Our target was a SAV0927 family protein from Gracilibacillus, and the site was a largely helical surface where hydrophobic side chains lay among charged ones.

The target had this sequence: MKKLTLSYIKDEKQNSETRLISFIGNTIRFDLAIIQSPLFHPDLLVIDLNTNKYSKIQLDTLLEPNYVEHTFQYNEMEADDIKKYLSPIIAAYK

We started from this nanobody: EVQLVESGGGLVQPGGSLRLSCAASDYTVTIYLMGWYRQAPGKGREFVAAISYDGNTAYADSVKGRFTISRDNSKNTVYLQMNSLRAEDTAVYYCAAWTLDGGPSQYWGQGTQVTVSS

Computed backbone of the complex, before any changes:
């Protein structure tokens, strides 16, 4: 009986830039990681470090009605907070 | 439809100051984010500064401490106070706005020339 050896289809390493930001919204504190990588381009990967939920973000999708509410499970107040605080930061990325 | 009109550009000596203004024409939409980008001859457009409706700001590293963005929501107008100007700040400065009316929309002004030269 021949032994089957499993292997990875892909096993690659890439460098990324991670920006950590924290701010107080109207009802909660936000602690976010923003990851820029060729893997996600043109999106940024944004992780809510308090809930471990994440979203692929461009400025258009950040501001899209219901997008961050769905991907982060934010209510309207939390979504408004992240749009207001994060949109000028996202505008700075290529 | 939003139209953006920039003003305040001109010729200034190094170390001088200018104040750019950009007024949005349509008050029926919420302008969530306003900002400034610049383009020097032969280069790509680069981010300068942005300000959200609630007053949160971001700046390019090259302008931090020298430029200040501010906003008057009652006039739908954004300002860029540029101090300690350098030759490398020479560019056409473009105002940008992002709205949420019916989904995100991005608008650009026609640009205003800033020239820093002795």
């Amino acid at each position: 009986m021949k032994k089957l050896t499993l292997s990875y289809i892909k096993d690659e390493k890439q460098n990324s830039e991670t920006r950590l930001i924290s701010f107080i919204g109207n009802t909660i504190r936000f602690d976010l990681a923003i990851i820029q990588s060729p893997l996600f381009h043109p999106d940024l990967l944004v992780i809510d470090l308090n809930t471990n939920k994440y979203s692929k973000i461009q400025l258009d999708t950040l501001l899209e009605p219901n997008y961050v509410e769905h991907t982060f499970q934010y209510n309207e107040m939390e979504a408004d907070d992240i749009k207001k605080y994060l949109s000028p930061i996202i505008a700075a990325y290529k | 439809e939003v139209q953006l009109v920039e003003s305040g550009g001109g010729l200034v000596q190094p170390g001088g100051s200018l104040r750019l203004s950009c007024a949005a024409s349509d008050y029926t939409v919420t302008i969530y984010l306003m900002g400034w980008y610049r383009q020097a001859p032969g280069k790509g457009r680069e981010f300068v500064a942005a300000i959200s409706y609630d007053g949160n700001t971001a700046y390019a590293d090259s302008v931090k401490g020298r430029f200040t963005i501010s906003r008057d929501n009652s006039k739908n107008t954004v300002y860029l106070q540029m101090n300690s100007l350098r030759a490398e700040d020479t560019a056409v400065y473009y105002c940008a706005a992002w709205t949420l009316d019916g989904g995100p929309s991005q608008y650009w002004g026609q640009g205003t020339q800033v020239t820093v030269s002795s």

Numbering ran sequentially along each chain, with no antibody scheme. Every structure and binding effect here was computed, and would need experiments to confirm it.

At the start, the binder's CDR1 set Y32 against target L63, K83 and K84, and L33 against target L59, S87 and P88. CDR2 covered target K84, Y85 and P88, while CDR3 met target L59, D60, L63 and E64. From the framework, Y37 hydrogen-bonded to the backbone of target A91, and F47 rested on target A91 and A92. Each step edited the best design so far, the parent sequence.

In the first step, the binder bearing A58->F and Q106->E was predicted to engage the target more tightly than the parent sequence. In CDR2, alanine had reached only target P88, whereas the phenyl ring also covered R19, I89 and A92. In CDR3, a glutamine without a steady partner gave way to a salt bridge with target K94. Either edit could have helped, and both were carried forward.

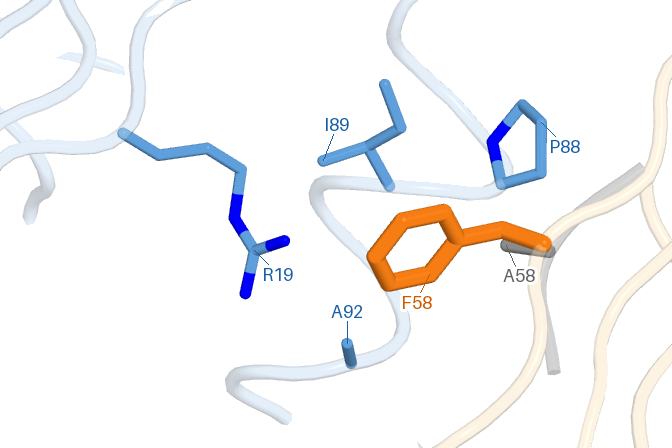
A58->F beside target R19, P88, I89 and A92, with the old side chain gray, the new one orange and target residues blue. The close-ups each come from a single predicted structure, whose polar contacts are dashed; the text goes by what most predictions agree on, which may be fewer bonds.

Next, the F58->Y variant was expected to bind far less avidly, and was dropped. No reliable pose emerged. Tyrosine added only a hydroxyl, so perhaps the mostly nonpolar patch at target P88, I89 and A92 offered that group neither room nor a partner.

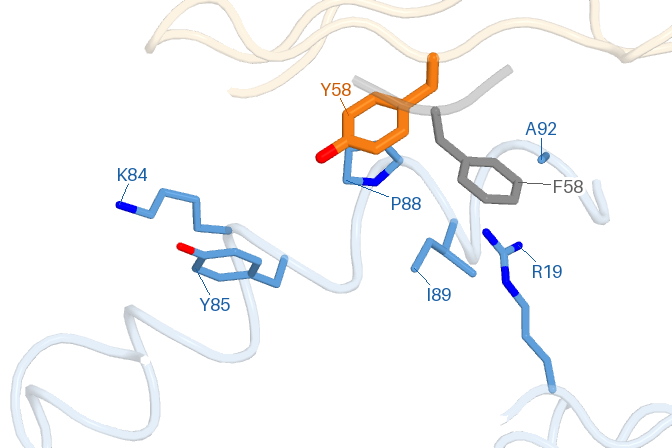
F58->Y with target R19, P88, I89 and A92.

Introducing Y32->D and F58->A sharply lowered predicted affinity and left the binder's placement uncertain, so the parent sequence stayed. Binder Y32 had touched target L63 and K83 and hydrogen-bonded to the K84 backbone. Losing both aromatic rings plausibly cost much buried surface.

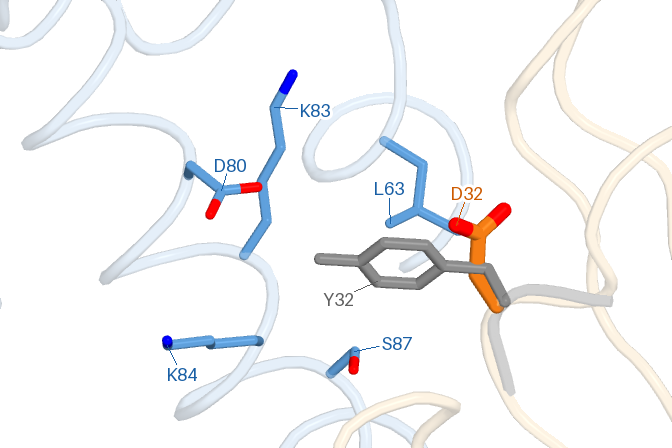
Y32->D overlaid on the earlier pose, near target L63, K83 and K84.

Our calculations indicated that V29->I, T30->I, D54->V and F58->A strongly disfavored complex formation, and they were discarded. Binder V29 and T30 had made no steady contact, but D54 had formed a salt bridge with target K84. Valine could not supply that charge, and the ring at 58 was gone too. Without a dependable structure, these remained suspicions.

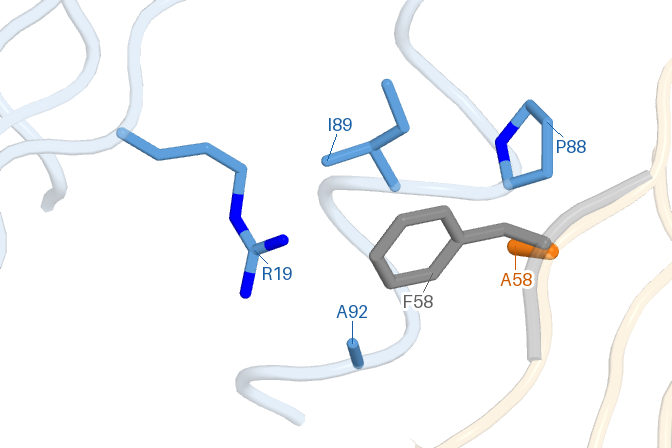
F58->A overlaid on the earlier pose, near target R19, P88, I89 and A92.

The predicted effect of Y32->D, Y53->F, F58->L and L100->I was a large drop in target engagement, with no trustworthy pose, and none was kept. Phenylalanine lacked the hydroxyl that had probably let binder Y53 hydrogen-bond to target D80, and leucine at 58 offered no flat ring. No single edit could be blamed.

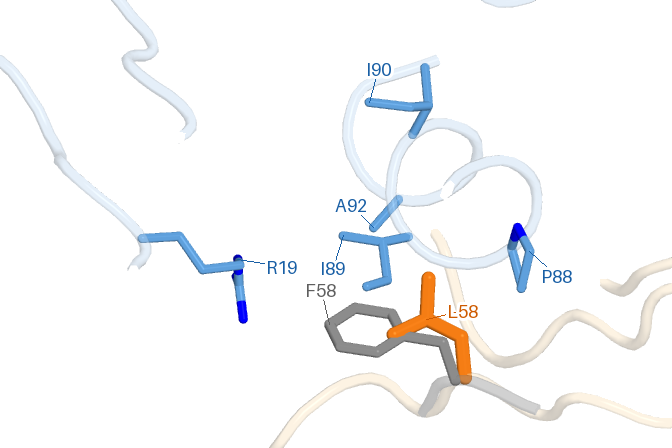
F58->L overlaid on the earlier pose, near target R19, P88, I89 and A92.

The binder bearing Y32->D, Y53->R, D54->G and F58->A was modelled as engaging far less tightly, and was set aside. It could not be placed with confidence. These edits replaced the partners of target L63, D80, K84 and I89, presumably weakening polar and nonpolar contacts together.

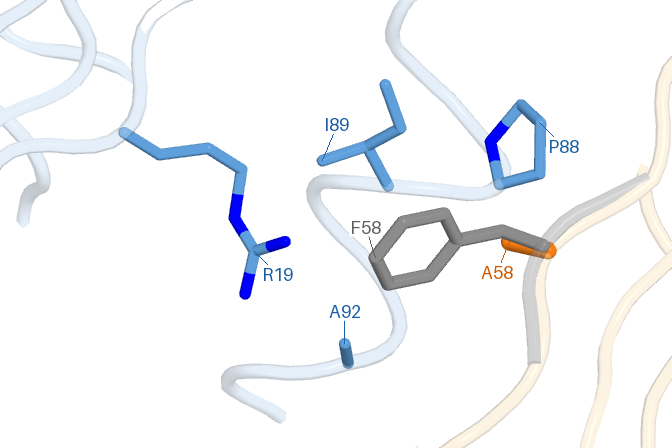
F58->A on the earlier pose, with target R19, P88, I89 and A92.

The variant with L33->Y and P104->G was expected to bind far less avidly, and was not retained. Tyrosine still met target L59, reached L63, and hydrogen-bonded to S87 and the K83 backbone, but it left P88, and the binder sat differently. Glycine lost proline's contact with target D60. The bulkier ring may have forced a shift that new hydrogen bonds could not repay.

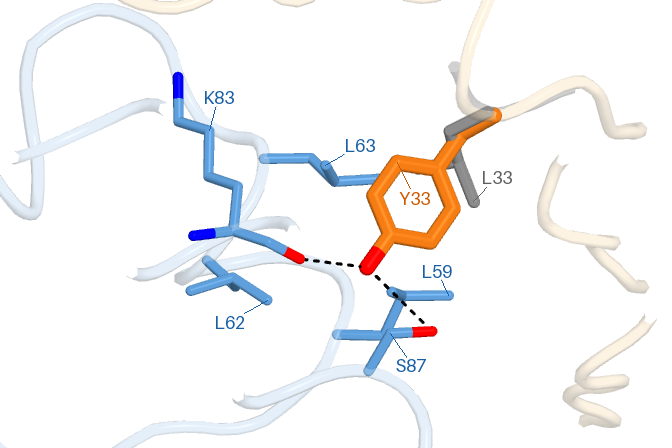
L33->Y near target L59, L63, K83 and S87, with the old binder laid onto the new pose.

Introducing L33->M and Y53->R greatly lowered computed affinity and gave no convincing complex, so the parent sequence stood. A flexible methionine may have fitted target L59, S87 and P88 less snugly than leucine. Arginine might in principle have paired with target D80, but we saw no evidence of that.

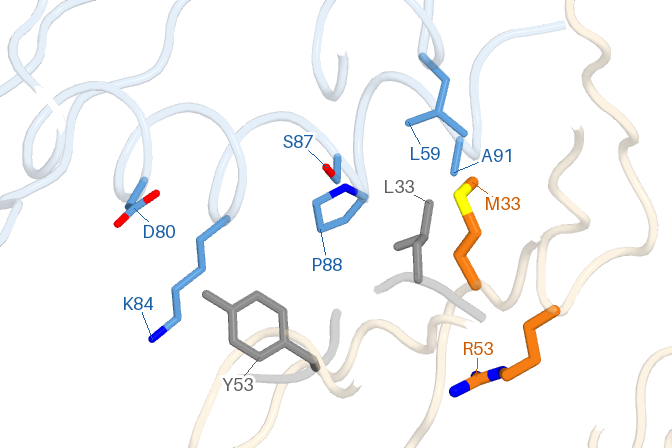
L33->M and Y53->R with target L59, D80, S87 and P88.

Our calculations indicated that Y32->Q, N56->F, T57->L and E106->Y strongly disfavored the complex, and they too were dropped. Binder Y32 and N56 had hydrogen-bonded to the backbone of target K84, T57 had grazed target P88, and E106 had paired with target K94. The pose was unresolved, but disturbing those polar links was a plausible cause.

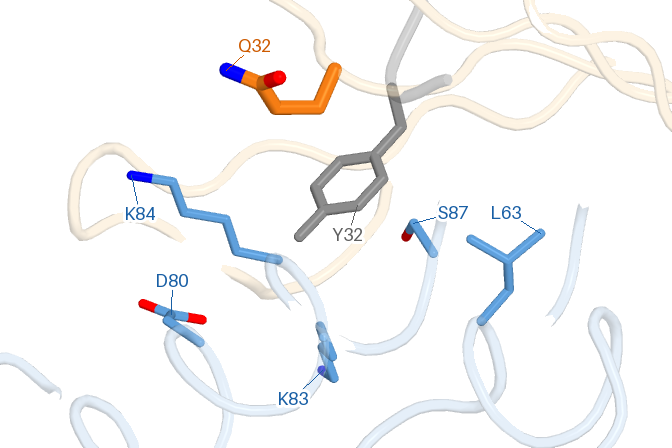
Y32->Q with target L63, K83 and K84.

The predicted effect of L100->I was improved engagement, and this variant became the parent sequence. Both isomers lay against target L63, while binder W108 gained a contact with target K94. Branching nearer the backbone may have adjusted CDR3, although the local contact did not explain the gain. This edit had earlier been part of a losing group, which had hidden its value.

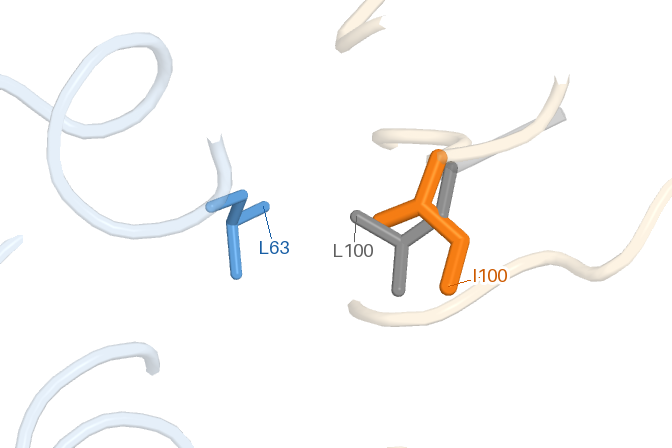
L100->I beside target L63.

The binder bearing Y32->F, L33->R, F58->T and G103->N was predicted to engage far less tightly, lacked a credible pose, and was discarded. Arginine brought charge to a position facing target L59 and P88, and threonine offered less nonpolar surface than phenylalanine. Either might have hurt, as might losing the hydroxyl at binder position 32.

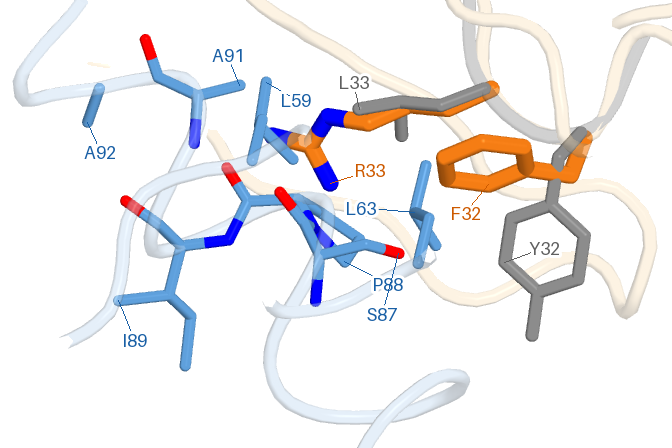
Y32->F and L33->R overlaid on the earlier pose, near target L59, L63, S87 and P88.

The variant with Y53->L and N56->Y was expected to bind about as well as the parent sequence, which stayed. By then, binder position 53 had no steady contact with either side chain. Tyrosine at 56 traded a hydrogen bond to the target K84 backbone for one to Y85, and leaned on both residues. Binder D54 regained its salt bridge, yet the exchange apparently came out even.

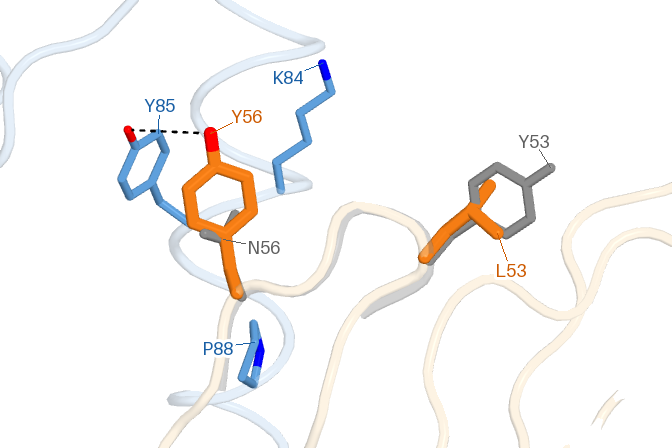
N56->Y and Y53->L with target K84, Y85 and P88.

Introducing Y32->D, Y53->R, F58->A and I100->L lowered predicted affinity steeply, and none went forward. No clear binding mode appeared. The step undid the favorable isoleucine and removed the rings facing target L63 and P88, probably thinning the hydrophobic interface.

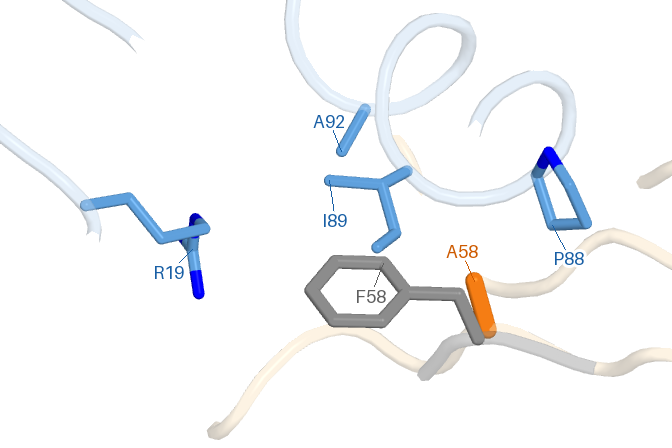
F58->A laid onto the earlier pose, beside target R19, P88, I89 and A92.

Our calculations indicated that F58->V disfavored complex formation, so phenylalanine stayed. Valine held on to target P88 and I89 but no longer reached A92. This isolated edit suggested that the position needed reach as well as hydrophobicity.

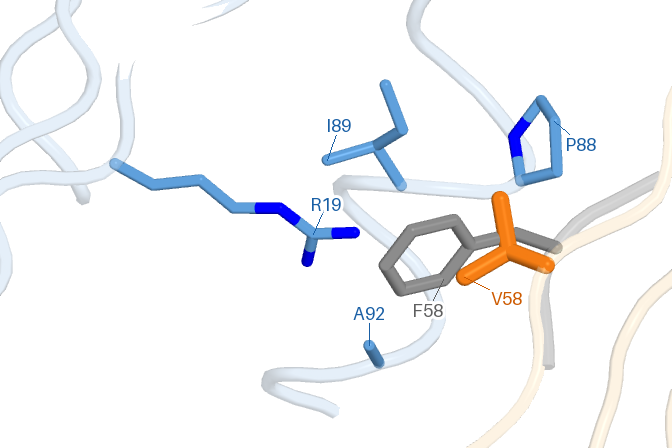
F58->V with target R19, P88, I89 and A92.

The computed effect of I100->N and P104->L was greatly reduced engagement, with no settled pose, and the pair was dropped. Asparagine put a polar amide where isoleucine had met target L63. Replacing proline, which had lain against target D60, L63 and E64, may also have loosened the loop.

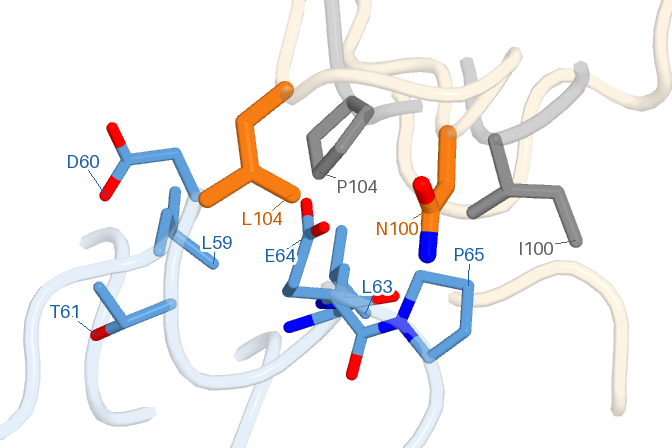
P104->L and I100->N overlaid on the earlier pose, near target D60, L63 and E64.

The binder bearing V29->I, Y32->V, N56->Y and P104->Y was predicted to engage more tightly, and became the parent sequence. Binder I29 made no steady contact, and V32 kept only target L63. Binder Y56 again hydrogen-bonded to target Y85, while Y104 kept target D60 and exchanged L63 and E64 for L59. Elsewhere, binder D54 recovered its salt bridge and E106 settled against target K94. The new rings may have outweighed the lost one, but the credit could not be divided.

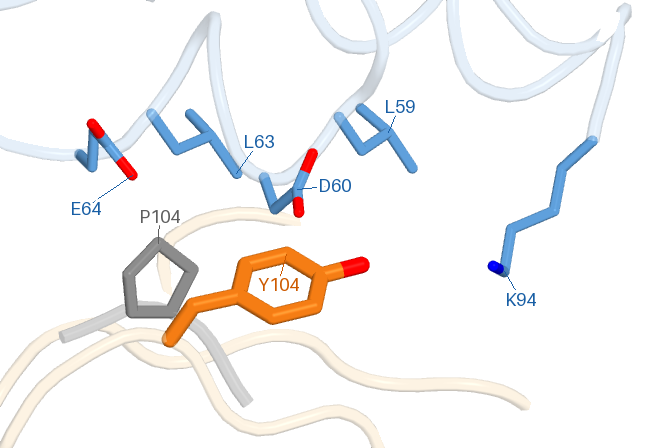
P104->Y with target L59, D60, L63 and E64.

The Y56->N variant was expected to bind about as well as the parent sequence, so tyrosine remained. Asparagine still touched target K84 and Y85, and its hydrogen bond returned to the K84 backbone, while binder E106 lost some contact with target K94. Position 56 seemed to accept either arrangement.

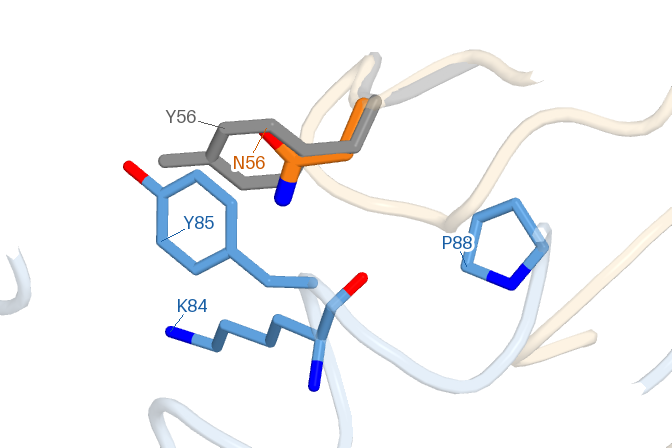
Y56->N with target K84, Y85 and P88.

Introducing L33->K, S52->W, Y56->L and T57->N greatly lowered modelled affinity, and the variant, which could not be reliably positioned, was discarded. Lysine risked burying a charge beside target L59. Tryptophan may have crowded the spot where serine had just brushed target K84, S87 and P88.

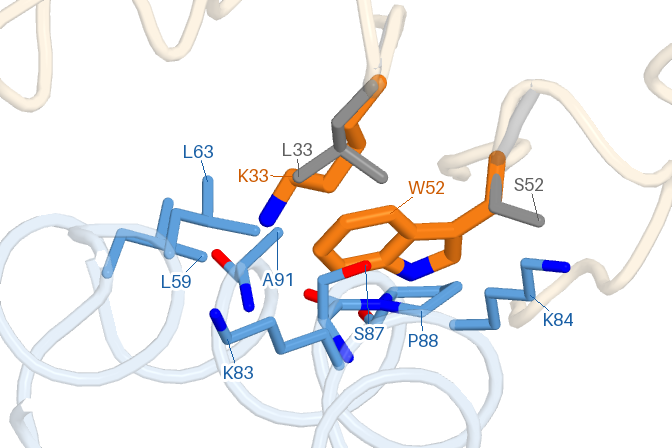
L33->K and S52->W overlaid on the earlier pose, near target L59, K84, S87 and P88.

Our calculations indicated that Y56->N, F58->A, I100->L and Y104->P strongly disfavored the complex, and the parent sequence stayed. With these starting residues restored, the binder reoriented. Its position 58 moved from the target's P88 patch to L59 and D60, while position 100 left target L63 for P88 and I89. Since Y56->N alone had been neutral, the other edits probably mattered more.

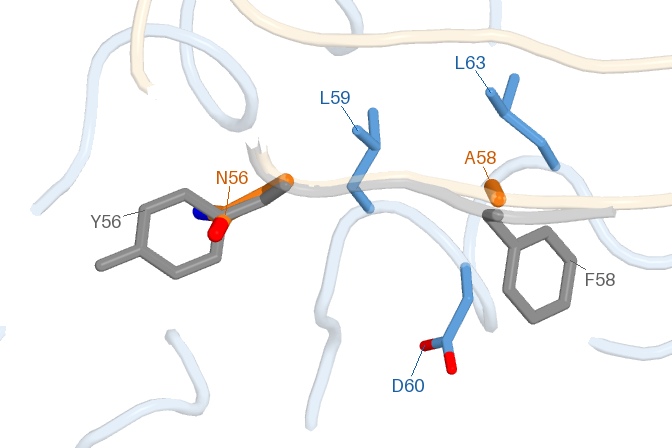
F58->A and Y56->N near target L59, D60 and L63, with the old binder laid onto the new pose.

The best design overall thus carried V29->I, Y32->V, N56->Y, A58->F, L100->I, P104->Y and Q106->E. It was predicted to bind far better than the start, with a confidently modelled interface.

Its sequence was: EVQLVESGGGLVQPGGSLRLSCAASDYTITIVLMGWYRQAPGKGREFVAAISYDGYTFYADSVKGRFTISRDNSKNTVYLQMNSLRAEDTAVYYCAAWTIDGGYSEYWGQGTQVTVSS

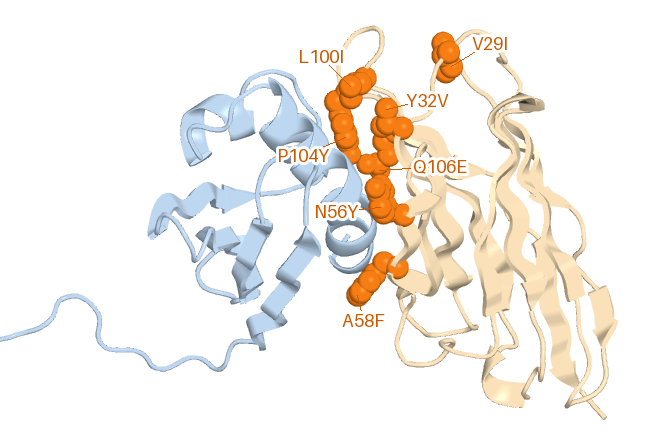
The final complex, with the target pale blue, the binder pale orange and side chains that differ from the start as orange spheres.

So what did this target want? The predictions favored a hydrophobic center on the binder: phenylalanine at 58 over target P88, I89 and A92, leucine at 33 against target L59, S87 and P88, and isoleucine at 100 on target L63. Around it, the favored design paired binder D54 and E106 with target K84 and K94, and kept the binder's aromatic Y37, F47 and W98 in contact. Position 56 took tyrosine or asparagine, each able to hydrogen-bond, while valine at 32 and tyrosine at 104 were supported only as part of a group. The predictions argued against shrinking the side chain at 58 or giving it a hydroxyl. Less directly, from combined edits, they also argued against charge or extra bulk at 33, aspartate at 32, and a polar side chain at 100.